Substitutions in a minibinder against dihydroneopterin aldolase

The target is dihydroneopterin aldolase from Pseudomonadota.

Target sequence: MADYTTILDGLEVAMRLGIHPHEAAPQRVRLSVWMTVDYADPPSADAIDEVLDYDFLRDGILAMAAGPGFALQETLVEAIAALCLADPRVRQVRVRSLKPDVYPDAAVGCEIVRTR

Starting binder sequence: QRERRERRRKRFLERMKRYLERYASSDDAKILIEAIEAAEDGNKDKADSLAKKLKGRKLNEALSVFFFIFEGFQKLSDKIFSDQ

Co-folded model of the target and the binder:
């Protein structure tokens, strides 16, 4: 049994996020995902089929960003976590969402960890 | 450019379908898979009609996420995959 952490770090998207009137327009959101994956054996070949598909995760998040948006950052990170956990090899996922433009000197957001 | 974008679009749809097959015993999952197949065939009107059947249904959490992703894909698929 081999545990690997697959990382998608700092993906920036524009999406509608929030409940306030000034948040009706798309906002910059920075997303990071850590997936702990349990492979039955260590990967024996340099082949995409043995590891998680980063392109699918990124494209799924981009599709979410193209949609109607989310009222809460919590709902967004839960949706990303559910997408990751749809792969039965994923044992734990950490998702962080940050809005870098709320303050001139700080980003704000939320982070969750979900375990299978 | 256009050939690369189309190949990436087809790959994304096929991967989404593969993940959804884990839920293929569900009537709702079958409808979404059929909508994805219509999109793979380039039949956007059929894909949209099938997806509309899922609107308002109570979906399990994973299926609702895939449905939300597919709706986004249908709206802006060219933009999503245009950077290749």

Every structure and outcome here is computed, with no laboratory measurement behind it.

Round 1. What happens when the binder receives R15H and F68I?

Prediction: The pair is expected to help and becomes the parent sequence. In the binder's first helix, His15 still lies against target Asp53 and Phe56 but lacks arginine's salt bridge to Asp53. In its fourth helix, Ile68 keeps target Met64 and gives up Pro68 and Phe70. These losses do not explain the gain, and neither substitution can be credited alone.

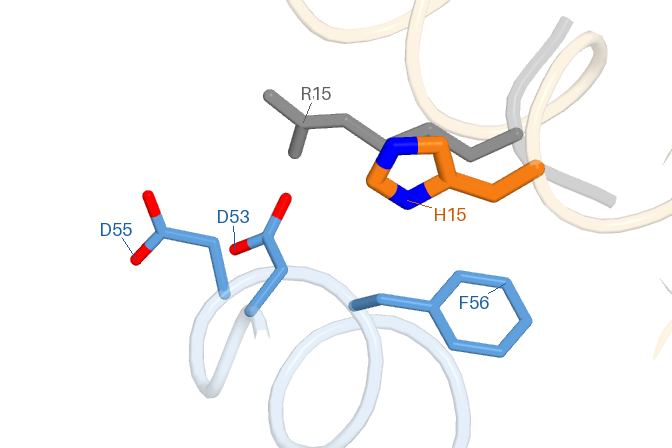
R15H beside target Asp53, Asp55 and Phe56, with the old side chain gray, the new one orange and target residues blue. Each close-up shows one of several predicted models, with close polar atoms joined by dashes; the text follows the consensus of the predictions, so the two can differ.

Round 2. How does F12I, in the first helix, affect the binder?

Prediction: It is predicted to bind more weakly, so the parent sequence stays. Binder Phe12 rests on target Phe56, Asp59 and Gly60, whereas the isoleucine variant cannot be placed reliably. A flat ring may cover the surface over glycine better than a short, branched chain.

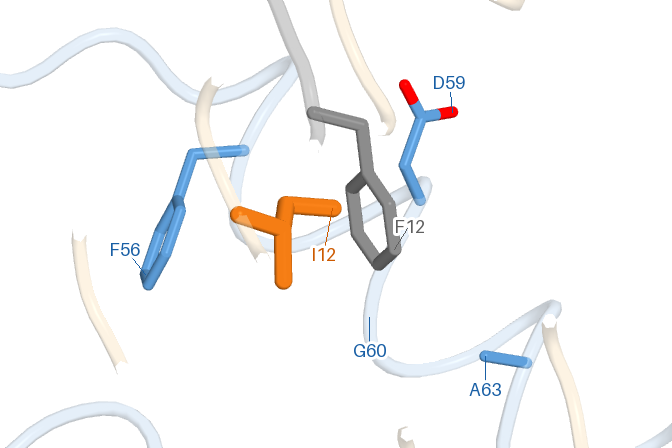
F12I with target Phe56, Asp59, Gly60 and Ala63.

Round 3. What do Y19Q and K75R do together?

Prediction: Predicted affinity increases, and both are carried forward. Binder Tyr19, in the first helix, touches target Phe56 and hydrogen-bonds to Asp87, while glutamine only rests against Asp87. In the fourth helix, binder Arg75 extends lysine's faint contact with target Ala66 to Gly67 and Pro68. The source of the gain is unclear.

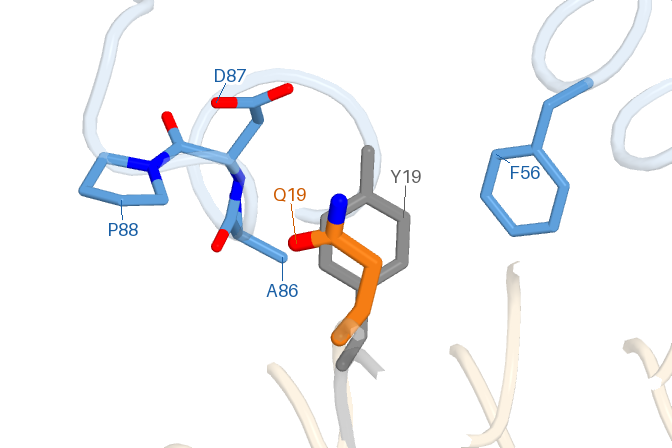
Y19Q with target Phe56, Ala86, Asp87 and Pro88.

Round 4. How does the binder fare with F12K?

Prediction: The substitution is computed to be unfavorable and is dropped. Binder Lys12 touches target Asp59 without forming a salt bridge, and leaves Phe56 and Gly60. Binder Arg11 also loses its salt bridge to target Asp55. A flexible, charged chain seems a poor replacement for the ring.

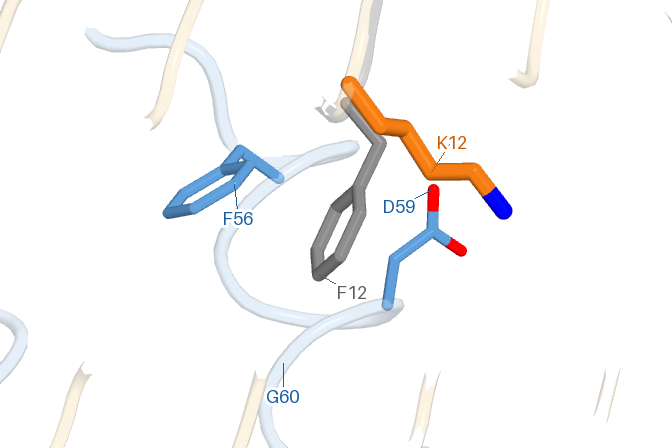
F12K with target Phe56, Asp59 and Gly60.

Round 5. What follows from combining F12M and F66Y?

Prediction: This variant is predicted to bind much more weakly and is set aside. Binder Met12 reaches target Phe56 and Asp59 but misses Gly60. In the fourth helix, binder Phe66 sits against target Phe56, Leu83 and Ala86, while tyrosine only grazes the last two. Both substitutions thin the nonpolar packing, so either could be responsible.

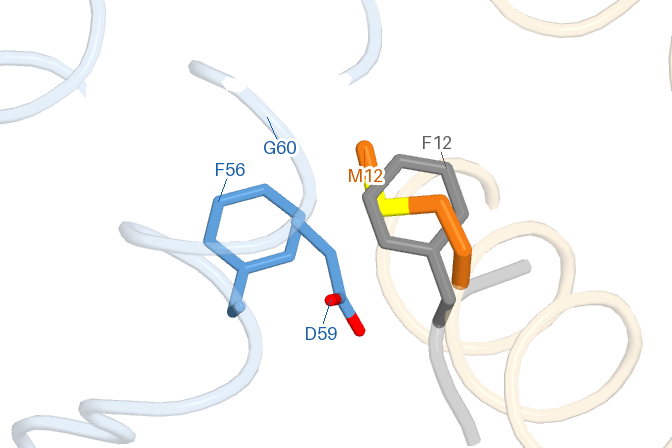
F12M with target Phe56, Asp59 and Gly60.

Round 6. What is the effect of F12W?

Prediction: It is expected to hurt and is not kept. Binder Trp12 retains the ring's contacts, adds target Leu83 and hydrogen-bonds to the backbone of target Phe56. However, the binder shifts, and its Arg11, His15 and Met16 lose their contacts with target Asp55, Asp53 and Phe56, respectively. The larger ring appears to fit at its neighbors' expense.

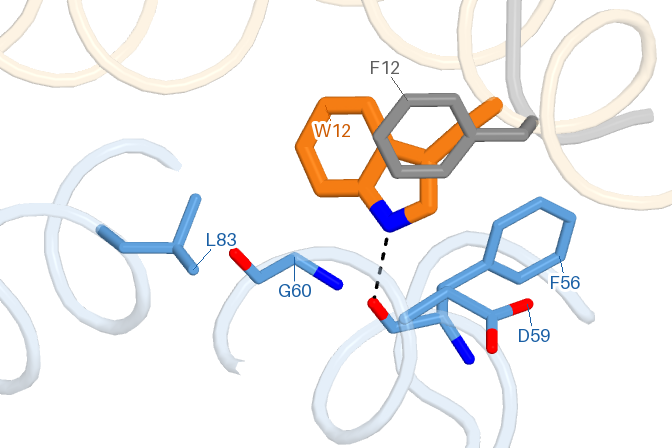
F12W with target Phe56, Asp59, Gly60 and Leu83.

Round 7. How do R11Q and E61D change the outcome?

Prediction: Predicted affinity decreases, and the parent sequence stands. Neutral Gln11, in the binder's first helix, loses arginine's salt bridges to target Asp53 and Asp55. In the fourth helix, the shorter Asp61 loses contact with target Ala82, though it also escapes the like charge of target Glu78. The lost salt bridges are a plausible cause, but the pair leaves that open.

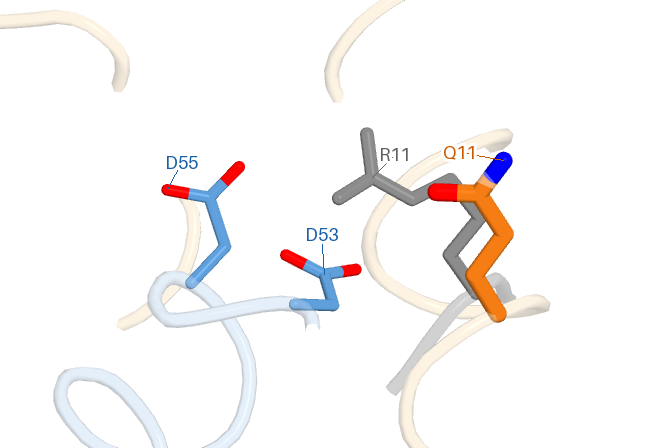
R11Q with target Asp53 and Asp55.

Round 8. What happens with R8L and Q19R, both in the first helix?

Prediction: The pair is computed to be strongly unfavorable and is discarded. Binder Arg8 forms a salt bridge with target Asp59, despite lying near target Arg58, and leucine makes no lasting contact. Binder Arg19 gains target Phe56 and a salt bridge to Asp87, but binder Met16 and Phe66 come off that phenylalanine. A new charge pair evidently need not improve the whole interface.

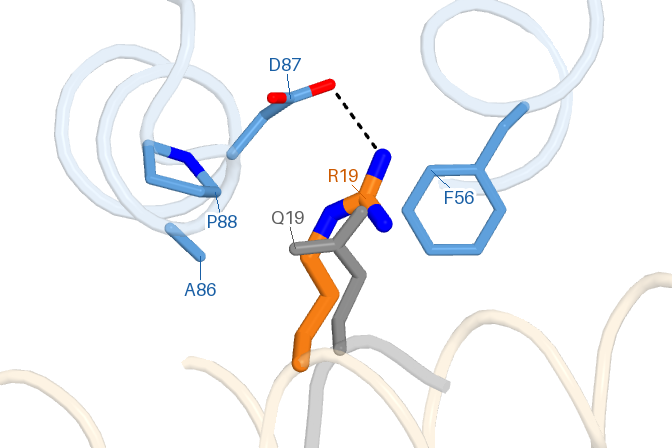
Q19R with target Phe56, Ala86, Asp87 and Pro88.

Round 9. What does Q19L do by itself?

Prediction: The binder is predicted to bind more tightly, and this becomes the parent sequence. Its Leu19 keeps glutamine's contact with target Asp87 and adds Phe56. Placing a nonpolar side chain against that aromatic ring probably explains the gain, which comes even though binder Phe66 loses target Phe56 and Leu83.

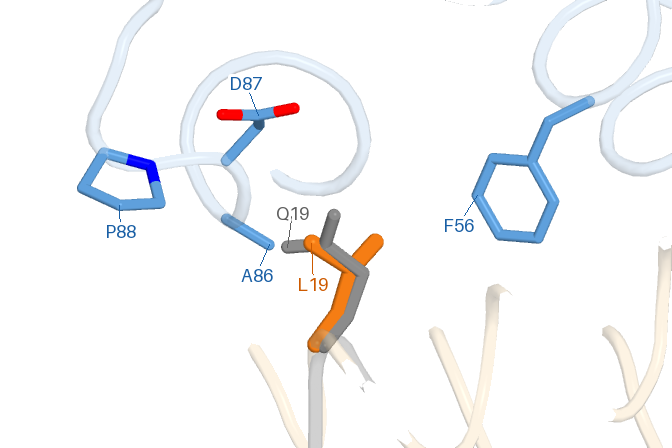
Q19L with target Phe56, Ala86, Asp87 and Pro88.

Round 10. What comes of pairing H15R with L19H?

Prediction: The pair is expected to hurt, so neither is retained. Binder Arg15 restores the salt bridge to target Asp53, and binder His19 touches target Phe56 and Asp87, as leucine does. The more polar histidine may suit Phe56 less well, or arginine may be the poorer choice at position 15. The contacts cannot settle this.

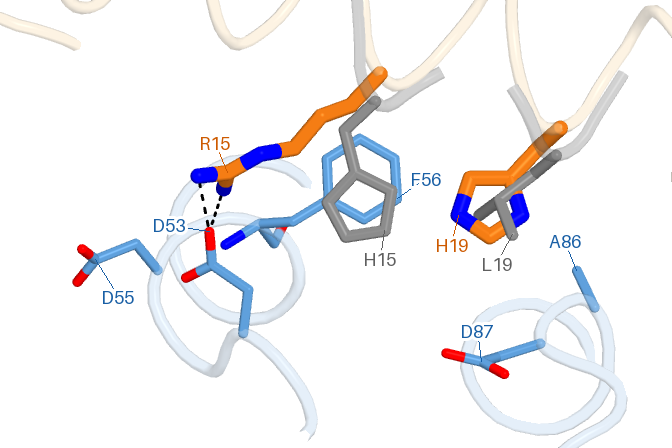
L19H and H15R with target Asp53, Asp55, Phe56, Ala86 and Asp87.

Round 11. How does F73V, in the fourth helix, affect the design?

Prediction: It is computed to be favorable and joins the parent sequence. At binder position 73, phenylalanine and valine both merely brush target Ala63. A large ring seems unnecessary here, but the contacts do not show why valine does better.

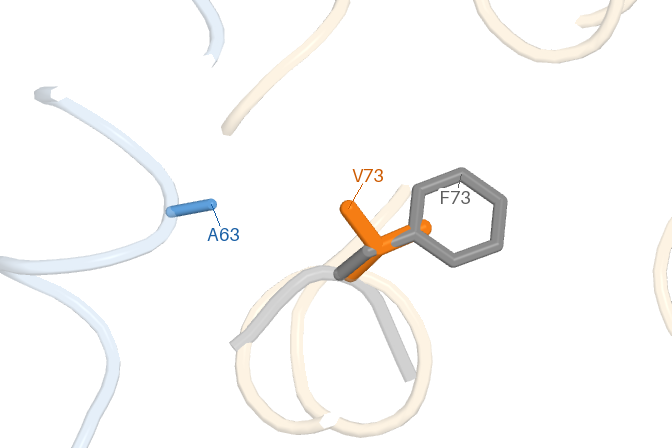
F73V with target Ala63.

Round 12. What happens when F12I is combined with E61D?

Prediction: Predicted affinity decreases sharply, and both are dropped. Binder Ile12 keeps only target Asp59, and binder Asp61 hardly reaches target Ala82. The binder settles differently, gaining some contacts while its Leu19, Arg22 and Ile68 leave target Asp87, Pro88 and Met64, respectively. Given round 2, F12I probably accounts for at least part of the decline.

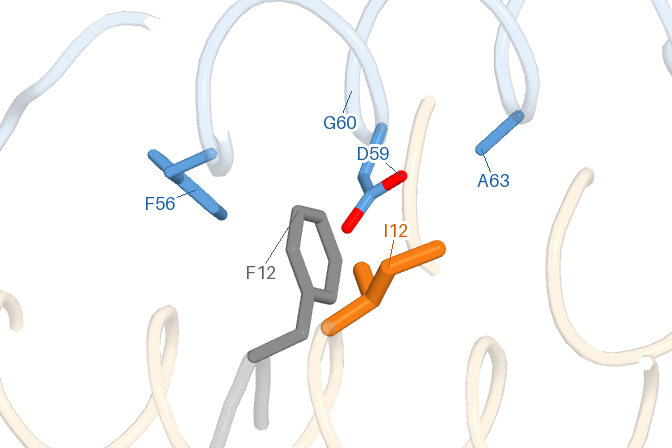
F12I with target Phe56, Asp59, Gly60 and Ala63.

Round 13. How does the binder respond to L19A and F66Y?

Prediction: It is predicted to bind far more weakly, and the parent sequence remains. Binder Leu19 now spans target Phe56, Ala86 and Asp87, none of which alanine holds. Binder Tyr66 adds target Leu83 to the existing Ala86 contact. Losing leucine's packing is a likely cause, although F66Y also appears in the weakened variant of round 5 and may contribute.

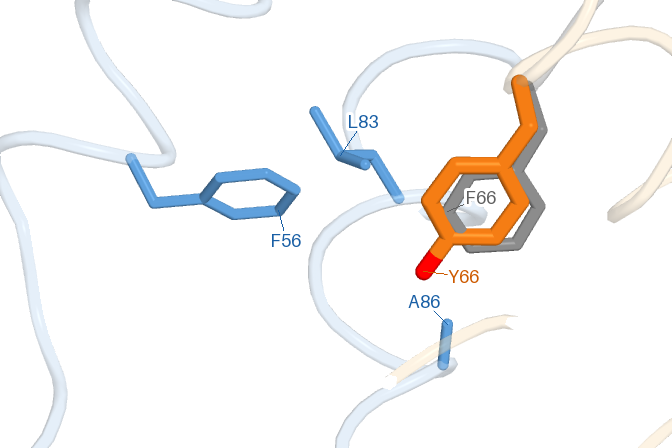
F66Y with target Phe56, Leu83 and Ala86.

Round 14. What is the effect of I80V, in the fifth helix?

Prediction: Predicted affinity is essentially unchanged, and the parent sequence keeps isoleucine. Binder Val80 meets the same target residues, Asp59, Leu62 and Ala63, so the extra carbon appears dispensable.

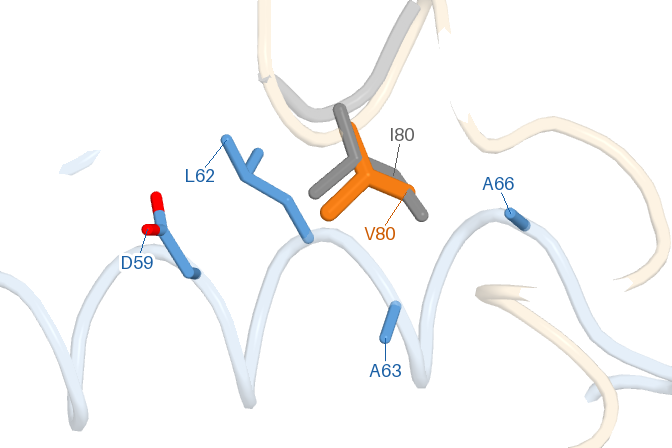
I80V with target Asp59, Leu62, Ala63 and Ala66.

Round 15. What does E71V do in the fourth helix?

Prediction: It is computed to be about neutral and is not adopted. Neither side chain at binder position 71 makes lasting contact with the target, which probably explains why removing the charge matters so little.

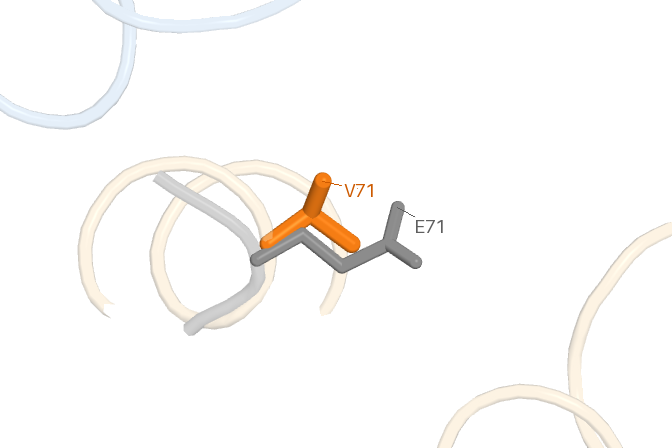
E71V, with no target residue close enough to be drawn.

Round 16. How does the design fare with F12R?

Prediction: The substitution is expected to hurt greatly and is dropped. Binder Phe12 covers target Phe56, Asp59 and Gly60, but with arginine no dependable binding arrangement emerges. As with lysine, a nearby aspartate does not seem enough to make a positive charge suit this spot.

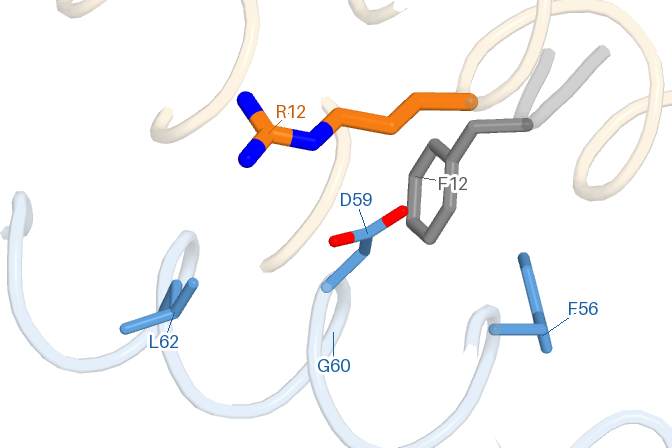
F12R with target Phe56, Asp59, Gly60 and Leu62.

Round 17. What happens with F12Y?

Prediction: Predicted affinity decreases steeply, so the parent sequence is kept. Binder Tyr12 retains all of the ring's partners and adds hydrogen bonds to the backbone of target Phe56 and Gly60. These contacts do not explain the drop, though burying a hydroxyl against the target helix may cost more than the bonds return.

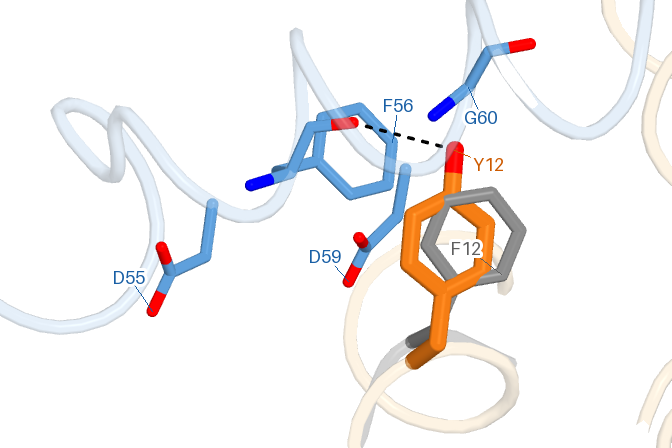
F12Y with target Asp55, Phe56, Asp59 and Gly60.

The best design overall comes from round 11 and carries R15H, Y19L, F68I, F73V and K75R. It is predicted to bind much more tightly than the starting binder, with a confidently modelled interface.

Final binder sequence: QRERRERRRKRFLEHMKRLLERYASSDDAKILIEAIEAAEDGNKDKADSLAKKLKGRKLNEALSVFFIIFEGVQRLSDKIFSDQ

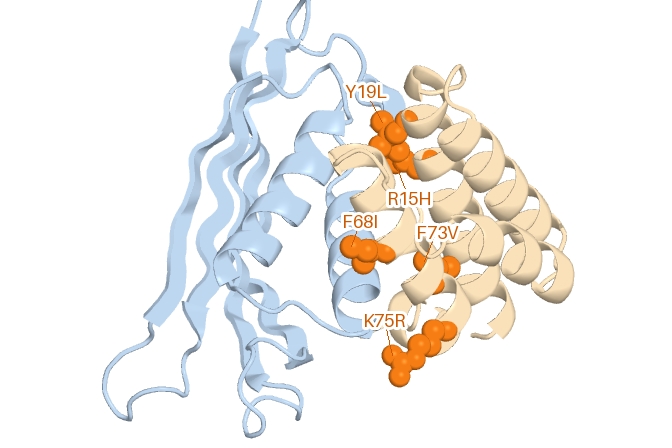
The final complex, with the target pale blue, the binder pale orange and side chains that differ from the start as orange spheres.

Against this target, the predictions favor nonpolar packing around its Phe56 and Gly60, with positive charges facing the nearby aspartates. Binder position 12 wants phenylalanine, which outperforms every smaller, larger, charged or hydroxyl-bearing replacement tried. Position 19 favors a medium-sized nonpolar residue, leucine, against target Phe56, Ala86 and Asp87. Binder His15 and Met16 also cover target Phe56, while binder Val65, Phe66, Ile68 and Ile69 together cover a patch that includes target Met64, Ala79, Leu83 and Ala86.

Binder Arg8 and Arg11 pair with target Asp59 and with Asp53 and Asp55, respectively, and look worth keeping, although each is replaced only alongside another substitution. The same caveat applies to binder Glu61 and Phe66. Valine is favored over phenylalanine at binder position 73, and is tolerated at 71 and 80.

The predictions argue against disturbing binder Phe12, shrinking Leu19 to alanine, or judging a substitution by its new polar bonds. Several variants add a hydrogen bond or salt bridge and are still predicted to bind more weakly.